Q: A tyrosine near the end of the target chain lies where all three loops of this nanobody meet. The target is a nucleotidyltransferase domain protein from Sedimentisphaera salicampi.

Its sequence is: MSKLTKQQIFERLNEESKNLKKQFSVSSLGLFGSFAHNQAGEDSDIDLLVRLDKPTFRNYMGLKHHFEKEFGRKVDLVMEGTVKPRLRCKIDSEVEYAEEF

The starting nanobody is: QVQLQESGGGLVQAGGSLRLSCAASGTLYKVLSKGWYRQAPGKEREFVATILKSGRTKYADSVKGRFTISRDNAKNTVYLQMNSLKPEDTAVYYCAVKMVPPGSLGRPEDYWGQGTQVTVSS

Predicted complex (target, then binder):
Amino acid sequence: MSKLTKQQIFERLNEESKNLKKQFSVSSLGLFGSFAHNQAGEDSDIDLLVRLDKPTFRNYMGLKHHFEKEFGRKVDLVMEGTVKPRLRCKIDSEVEYAEEF
Amino acid sequence: QVQLQESGGGLVQAGGSLRLSCAASGTLYKVLSKGWYRQAPGKEREFVATILKSGRTKYADSVKGRFTISRDNAKNTVYLQMNSLKPEDTAVYYCAVKMVPPGSLGRPEDYWGQGTQVTVSS
């Protein structure tokens, strides 16, 4: 995989939306950070903002592992409720949501 | 904050055409989709058509090939072109926008218009 792009990430997220909803209870999924800005390097982590209807440890860790396996790099999976107040405005302004959720 | 106003409904003979419009006013923030739903008397509201942020469109099977959804982002307007109308298409048609409001961090909300009546006579 010579390079991973924002478009490729969204295509995969949207293609899997039904499975992600059923297996991990994903109700919303957004991309932020370097990939959202089209500034990611070959080693950049994927920063995802997520809402889970059932936010269990199993669903969270299962989803994180799933994406890391699929994309072949570290995924910073951030649950919406855990965003610190100082970061909310920055994330809110830059996040892009997958449309199939 | 967001207000949706439908127009273009009316009475039309079977086989005829109508074009519905839905103008959005107020601030649109992180729109995921815009679409049309309809509700006939005594029935549940049903999906008709949607256009996603990417421009990808989806249609209910009952309207495929007859209805076309489109949009004009400069005017914050979504359209539904309805051709080959049948009496079964008689319903109140509702415009809907799904978006993530500012500060909600991934909590999408649906915004609805008041509806416009479409009546198809035989």
């Amino acid at each position: 995989m010579s390079k991973l792009t924002k478009q490729q990430i969204f295509e995969r997220l949207n293609e899997e939306s039904k499975n992600l909803k059923k297996q991990f209870s994903v109700s919303s999924l957004g991309l932020f950070g370097s990939f959202a800005h089209n500034q990611a390097g070959e080693d950049s982590d994927i920063d995802l903002l997520v809402r889970l209807d059932k936010p269990t440890f199993r669903n969270y860790m299962g989803l994180k592992h799933h994406f890391e396996k699929e994309f072949g790099r570290k995924v910073d999976l951030v649950m919406e409720g855990t965003v610190k107040p100082r970061l909310r405005c920055k994330i809110d302004s830059e996040v892009e949501y997958a449309e199939e959720f | 904050q967001v207000q949706l106003q439908e127009s273009g409904g009316g009475l039309v003979q079977a086989g005829g055409s109508l074009r519905l419009s839905c103008a959005a006013s107020g601030t649109l923030y992180k729109v995921l989709s815009k679409g049309w739903y309809r509700q006939a008397p005594g029935k549940e509201r049903e999906f008709v058509a949607t256009i996603l942020k990417s421009g990808r469109t989806k249609y209910a099977d009952s309207v495929k090939g007859r209805f076309t959804i489109s949009r004009d982002n400069a005017k914050n307007t979504v359209y539904l072109q309805m051709n080959s109308l049948k009496p079964e298409d008689t319903a109140v048609y509702y415009c809907a926008v799904k978006m993530v409001p500012p500060g909600s961090l991934g909590r999408p909300e649906d915004y609805w218009g008041q509806g416009t009546q479409v009546t198809v006579s035989s």

How do they fit together?

A: That tyrosine is Tyr97. The nanobody's CDR1 rests against it, CDR2 faces the target's acidic Glu99 and Glu100, and CDR3 reaches toward its Leu49 and Val83. Numbering runs sequentially along each chain, without an antibody scheme. All structures and binding outcomes here are computed, not measured. Each design is compared with the parent sequence, meaning the best one so far.

Q: What does L105F in CDR3 do?

A: Computed binding goes down sharply. The binder's Leu105 nestles among the target's Leu49, Val83, Arg88 and Asp92, whereas with phenylalanine the nanobody has no reliable placement. A rigid ring probably fits this hollow less well than a smaller, branched side chain.

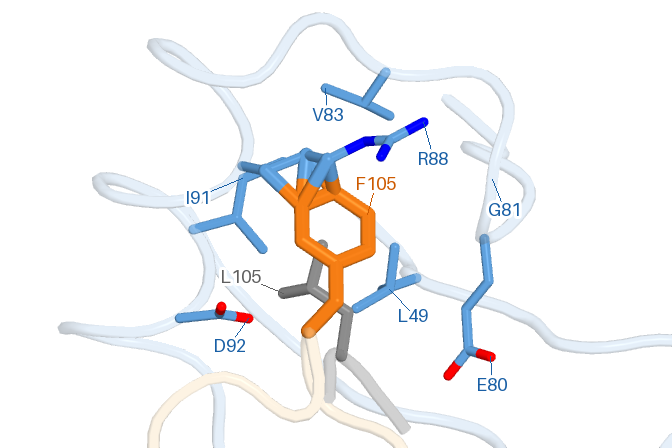
L105F is shown with the old side chain in gray, the new one in orange, and target residues including Leu49, Val83 and Arg88 in blue. Throughout, dashed lines are the polar contacts of just the one model drawn; a bond that most other predictions lack is treated as absent in the text.

Q: What about V100I, L105F and G106N together, all in CDR3?

A: This design ranks far lower. In the parent sequence, Val100 leans on the target's Tyr97, and the Gly106 backbone hydrogen-bonds to its Ser28 and Tyr97. The new contacts are uncertain. L105F already costs a lot alone, so the other changes cannot be judged.

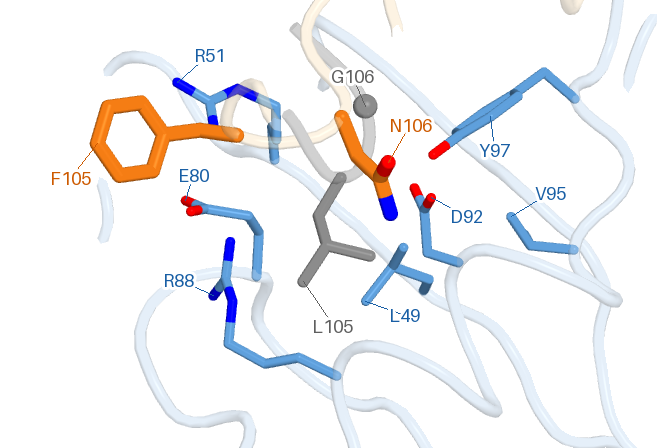
L105F and G106N are overlaid on the earlier pose, near target Leu49, Arg88 and Tyr97.

Q: And G106W alone?

A: It is predicted to weaken binding greatly. With no side chain, glycine lets the loop's backbone approach the target's Ser28 and Tyr97. Tryptophan plausibly crowds that approach or distorts the turn, and no dependable complex emerges.

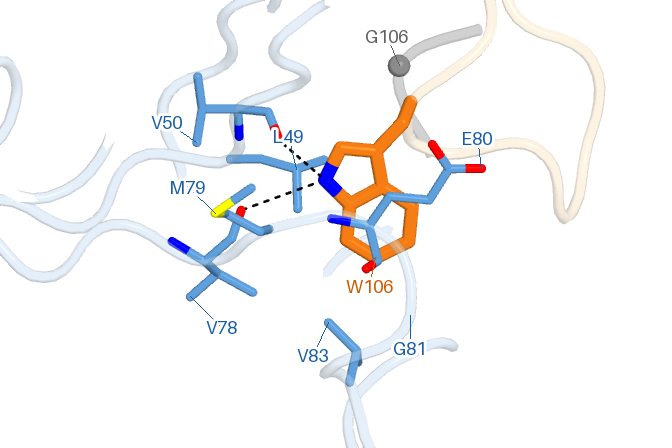
G106W appears with target residues including Leu49, Glu80 and Val83.

Q: How do K30R in CDR1, K53R in CDR2 and L105F fare?

A: The design is expected to be a much weaker binder. The binder's Lys30 hydrogen-bonds to the target backbone at Asp92, Ser93 and Val95, and its Lys53 does so at Tyr97. Arginines keep the charge, but with L105F present and the pose unresolved, their own effect is unknown.

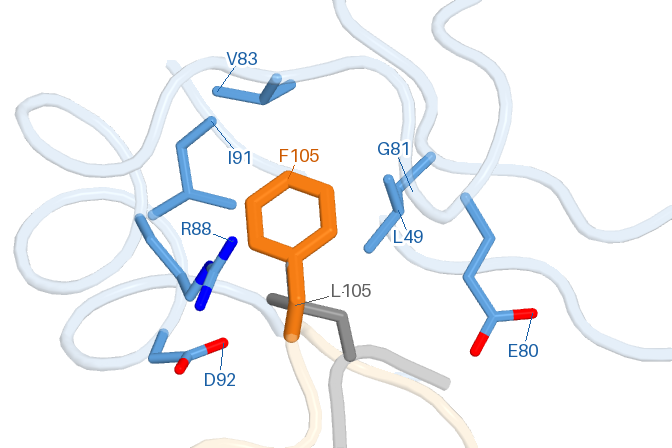
L105F from this combination is drawn with target Leu49, Val83 and Arg88.

Q: Suppose CDR1 takes Y29Q and L32A, along with G106S?

A: Computed binding goes down steeply. The binder's Tyr29 has no steady partner in the parent sequence, while its Leu32 lies against the target's Tyr97. Alanine would shrink that nonpolar contact, and serine may disturb the glycine turn, but there is no trustworthy structure to tell these ideas apart.

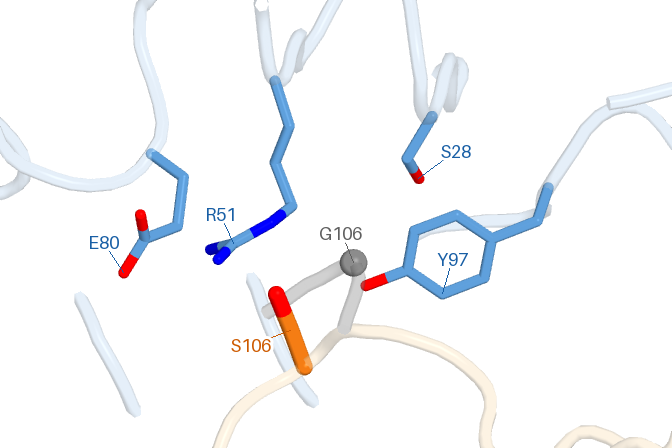
G106S is laid onto the earlier pose beside target Ser28, Arg51, Glu80 and Tyr97.

Q: What happens with the charge reversal R107E in CDR3?

A: It is predicted to diminish binding severely. The binder's Arg107 rests on the target's Arg51, despite their like charges, and forms a salt bridge with its Glu80. Glutamate might suit Arg51 but would repel Glu80, which may be why the nanobody finds no convincing position.

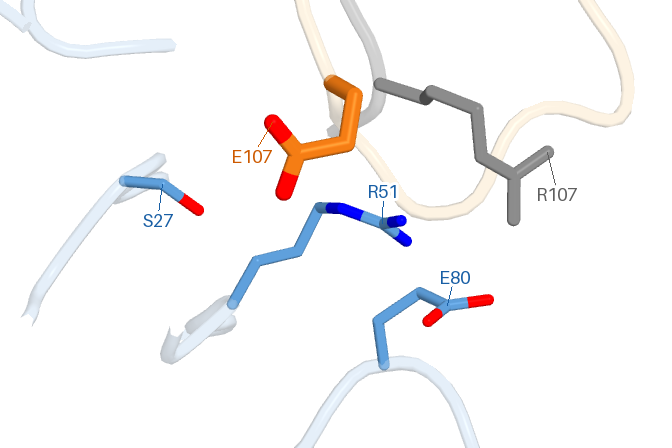
R107E is superimposed on the earlier pose with target Ser27, Arg51 and Glu80.

Q: How about S54R in CDR2 with V100W and G106T?

A: That combination ranks far lower. The binder's Ser54 hydrogen-bonds to the target's Glu99 through both backbone and hydroxyl, while its Val100 and Gly106 meet the target's Tyr97. Every replacement is larger, so crowding is a reasonable guess, though the new geometry is undetermined.

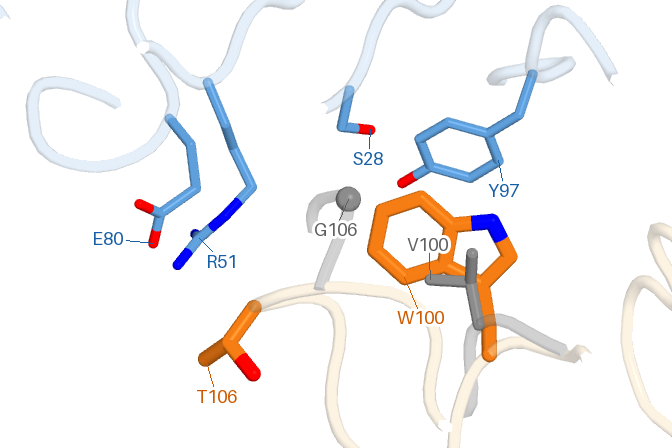
G106T and V100W are placed on the earlier pose near target Ser28, Arg51 and Tyr97.

Q: What comes of K53F, L105M and G106K?

A: A much weaker binder is expected. These changes replace a lysine bonded to the backbone of the target's Tyr97, the leucine in the hollow and the glycine beside it. No credible arrangement results, and even the fairly conservative methionine cannot be assessed separately.

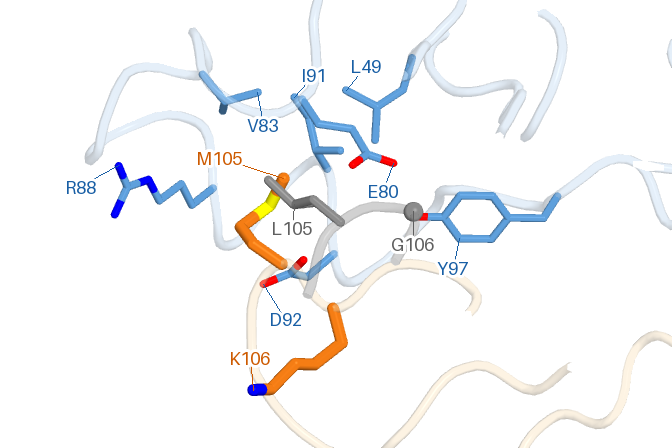
L105M and G106K are shown with target Leu49, Val83, Arg88 and Tyr97.

Q: What does R107Y do?

A: Computed binding goes down a long way. Tyrosine could in principle lie against the target's Arg51 as the arginine does, but it cannot form the salt bridge to Glu80, and the docking is unreliable. Together with R107E, this suggests that positive charge is useful here.

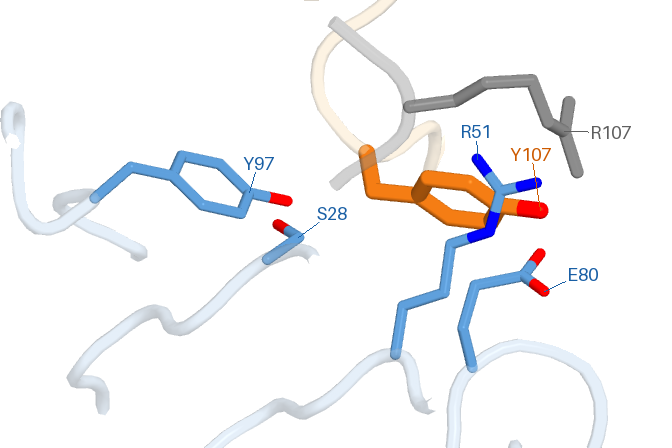
R107Y is drawn with target Ser28, Arg51, Glu80 and Tyr97.

Q: And L52Y and K58Q in CDR2, with L105K?

A: The design ranks about level, so the parent sequence stays. Originally, Leu52 touches the target's Glu99 and Lys58 pairs with its Glu100. Now the nanobody sits differently: Tyr52 hydrogen-bonds to the target's Ser17, Lys21 and Glu100 backbone and presses on Glu100 and Phe101, while Gln58 meets the target's Ser17 and Lys18. Lys105 only grazes the target's Asp92 and Tyr97, so the tie is no evidence that the hollow accepts a charge.

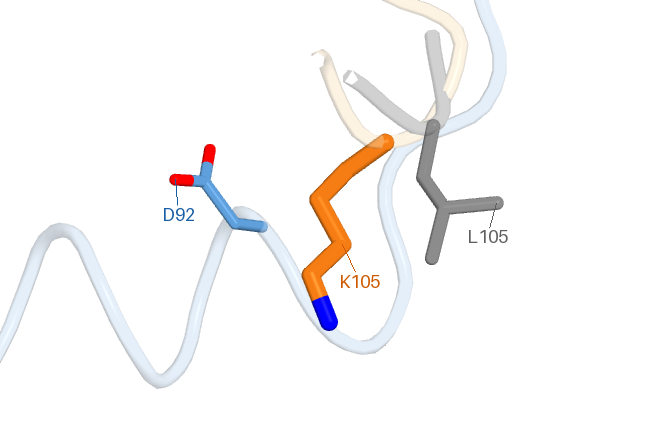
L105K appears near target Asp92, with the old binder laid onto the new pose.

Q: What about P102R in CDR3?

A: It is predicted to strengthen binding, and this design becomes the parent sequence. Proline and arginine alike only brush the target's Asp92, and the binder's Lys30 stops packing against the target's Val95. The contacts do not explain the gain. A freer backbone or longer-range attraction to this acidic surface might.

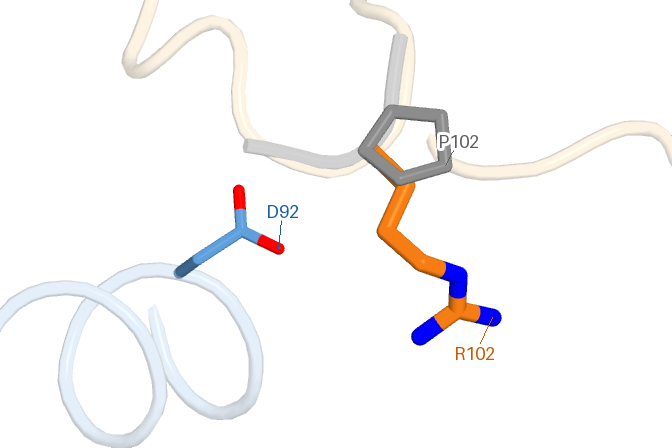
P102R is shown beside target Asp92.

Q: How does that parent sequence take Y29F, with S54T and R56N in CDR2?

A: Computed binding goes down, and the changes are dropped. The binder's Tyr29 by now hydrogen-bonds to the side chain and backbone of the target's Asp92, which phenylalanine, lacking a hydroxyl, merely skims. Thr54 keeps serine's bonds to the target's Glu99, but Asn56 gives up arginine's salt bridge to Glu100. Bonds elsewhere to the target's Asp92 and Arg51 also go. The polar losses probably outweigh some added packing.

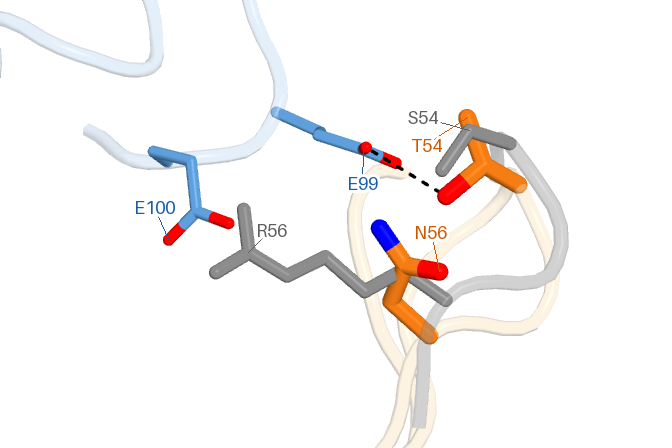
S54T and R56N are drawn with target Glu99 and Glu100.

Q: What is the effect of K30L?

A: This design is expected to be a far weaker binder. The amino group of the binder's Lys30 bonds to backbone oxygens of the target's Asp92, Ser93 and Val95, where a helix ends. Such helix ends tend to favor positive charge. Leucine's side chain offers neither charge nor hydrogen bonds, a likely reason that no clear pose remains.

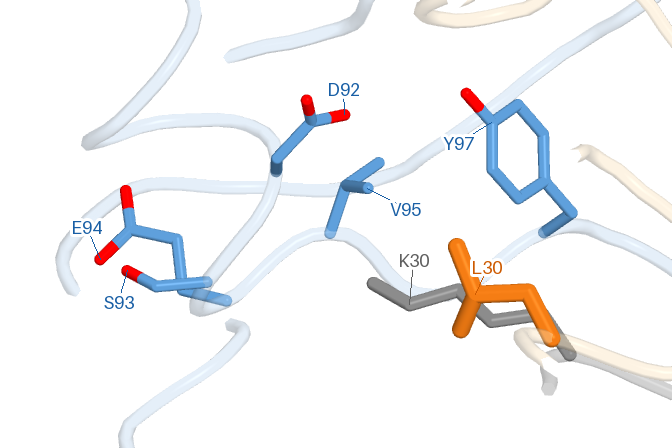
K30L appears with target Asp92, Ser93, Val95 and Tyr97.

Q: What of K34R in CDR1, with L52F and K53S?

A: Together they are predicted to boost binding, and all three join Arg102 in the parent sequence. Phe52 covers the target's Glu100 as well as the Glu99 that leucine reaches. Ser53 loses lysine's bond to the target's Tyr97, keeps the backbone bond to Glu99 and adds its hydroxyl there. Position 34 has no steady contact either way. Elsewhere, the binder's Leu32 gains contact with the target's Glu99, its Lys98 bonds to the Phe101 backbone, and its Arg107 regains the Glu80 salt bridge seen at the start. No single change can take the credit.

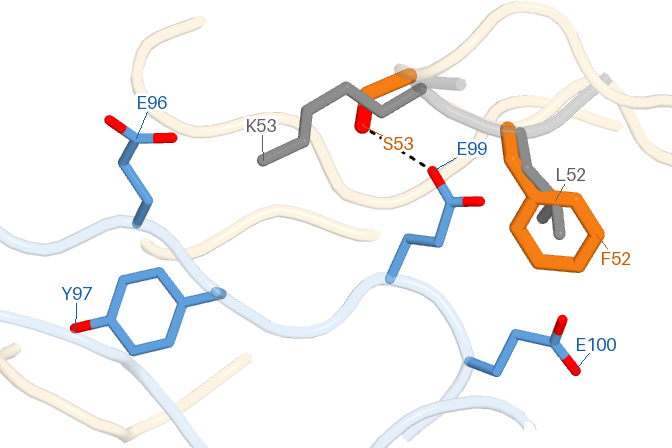
K53S and L52F are shown with target Tyr97, Glu99 and Glu100.

Q: What if R102P restores the proline?

A: It ranks far lower, so Arg102 stays. Either residue scarcely reaches the target's Asp92, yet with proline the binder's Tyr29, Lys98 and Arg107 lose their bonds to the target's Asp92, Phe101 and Glu80, respectively. Its Ser104 and Leu105 pick up other contacts, suggesting that position 102 acts through loop shape.

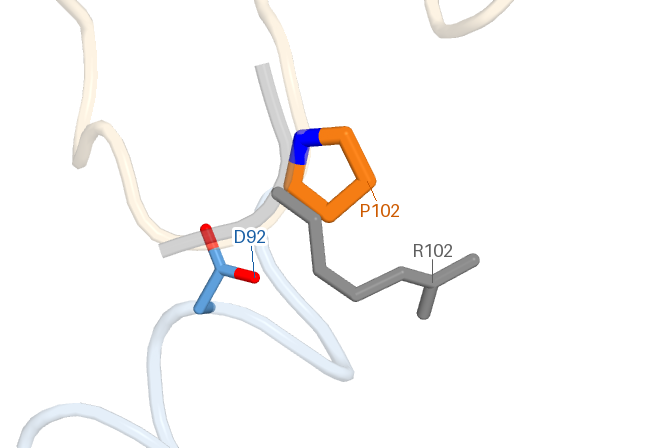
R102P is drawn beside target Asp92.

Q: And R102P combined with Y29H and, in CDR3, M99Q?

A: This is predicted to weaken binding greatly. His29 lacks tyrosine's bond to the target's Asp92, and binder position 99 has no lasting contact before or after. The links to the target's Phe101 and Glu80 vanish again, as does the bond from the binder's Lys30 to Ser93. Proline alone could account for the drop.

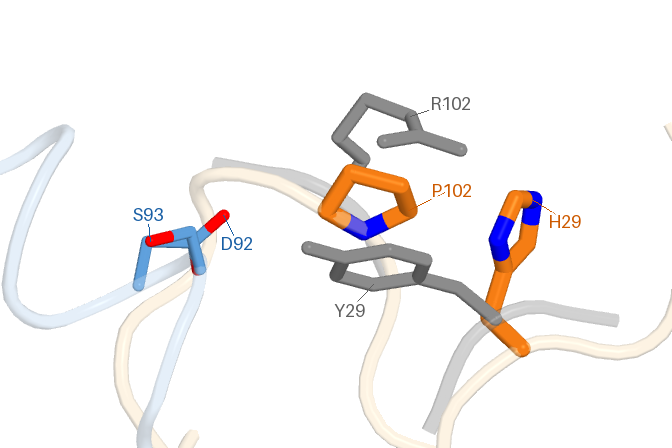
Y29H and R102P appear with target Asp92 and Ser93.

Q: How do L32Y, S54W and R56H fare?

A: Computed binding goes down heavily. The binder's Leu32 sits against the target's Tyr97 and Glu99, its Ser54 bonds to Glu99, and its Arg56 pairs with Glu100. Rings may crowd this region while removing polar contacts, but the complex is too uncertain to say.

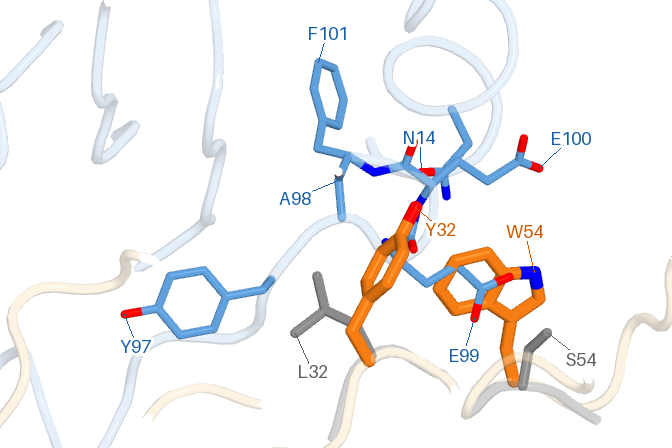
L32Y and S54W are overlaid on the earlier pose near target Tyr97, Glu99, Glu100 and Phe101.

Q: Which design ranks highest overall?

A: The one carrying K34R, L52F, K53S and P102R. It is expected to be a much stronger binder than the start, though its interface is predicted with only moderate confidence.

Its sequence is: QVQLQESGGGLVQAGGSLRLSCAASGTLYKVLSRGWYRQAPGKEREFVATIFSSGRTKYADSVKGRFTISRDNAKNTVYLQMNSLKPEDTAVYYCAVKMVPRGSLGRPEDYWGQGTQVTVSS

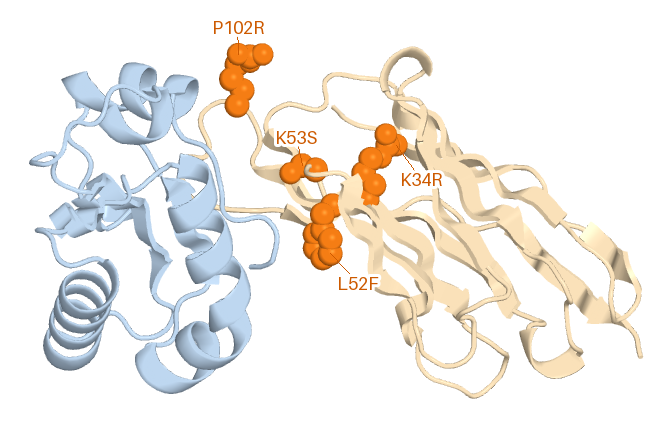
The whole final complex has the target in pale blue, the binder in pale orange, and side chains that differ from the start as orange spheres.

Q: So what does this target want from a binder?

A: Around the target's Tyr97, the predictions favor moderate nonpolar side chains, the binder's Leu32 and Val100. They favor Lys30 at the target's helix end, and probably a hydrogen-bonding Tyr29 toward its Asp92.

In CDR3 they favor Leu105 in the hollow, glycine at 106, a positive Arg107 facing the target's Glu80, and arginine over proline at 102, despite its minimal contact. In CDR2 they favor Phe52, small hydroxyls at 53 and 54, and a positive Arg56, gathered around the target's Glu99 and Glu100. The preferences in CDR2 and at binder positions 29, 32 and 100 are less certain, since they rest on combined changes.

The clearest things the predictions disfavor are bulky rings at 105 or 106, loss of the positive side chain at 30 or 107, and proline at 102.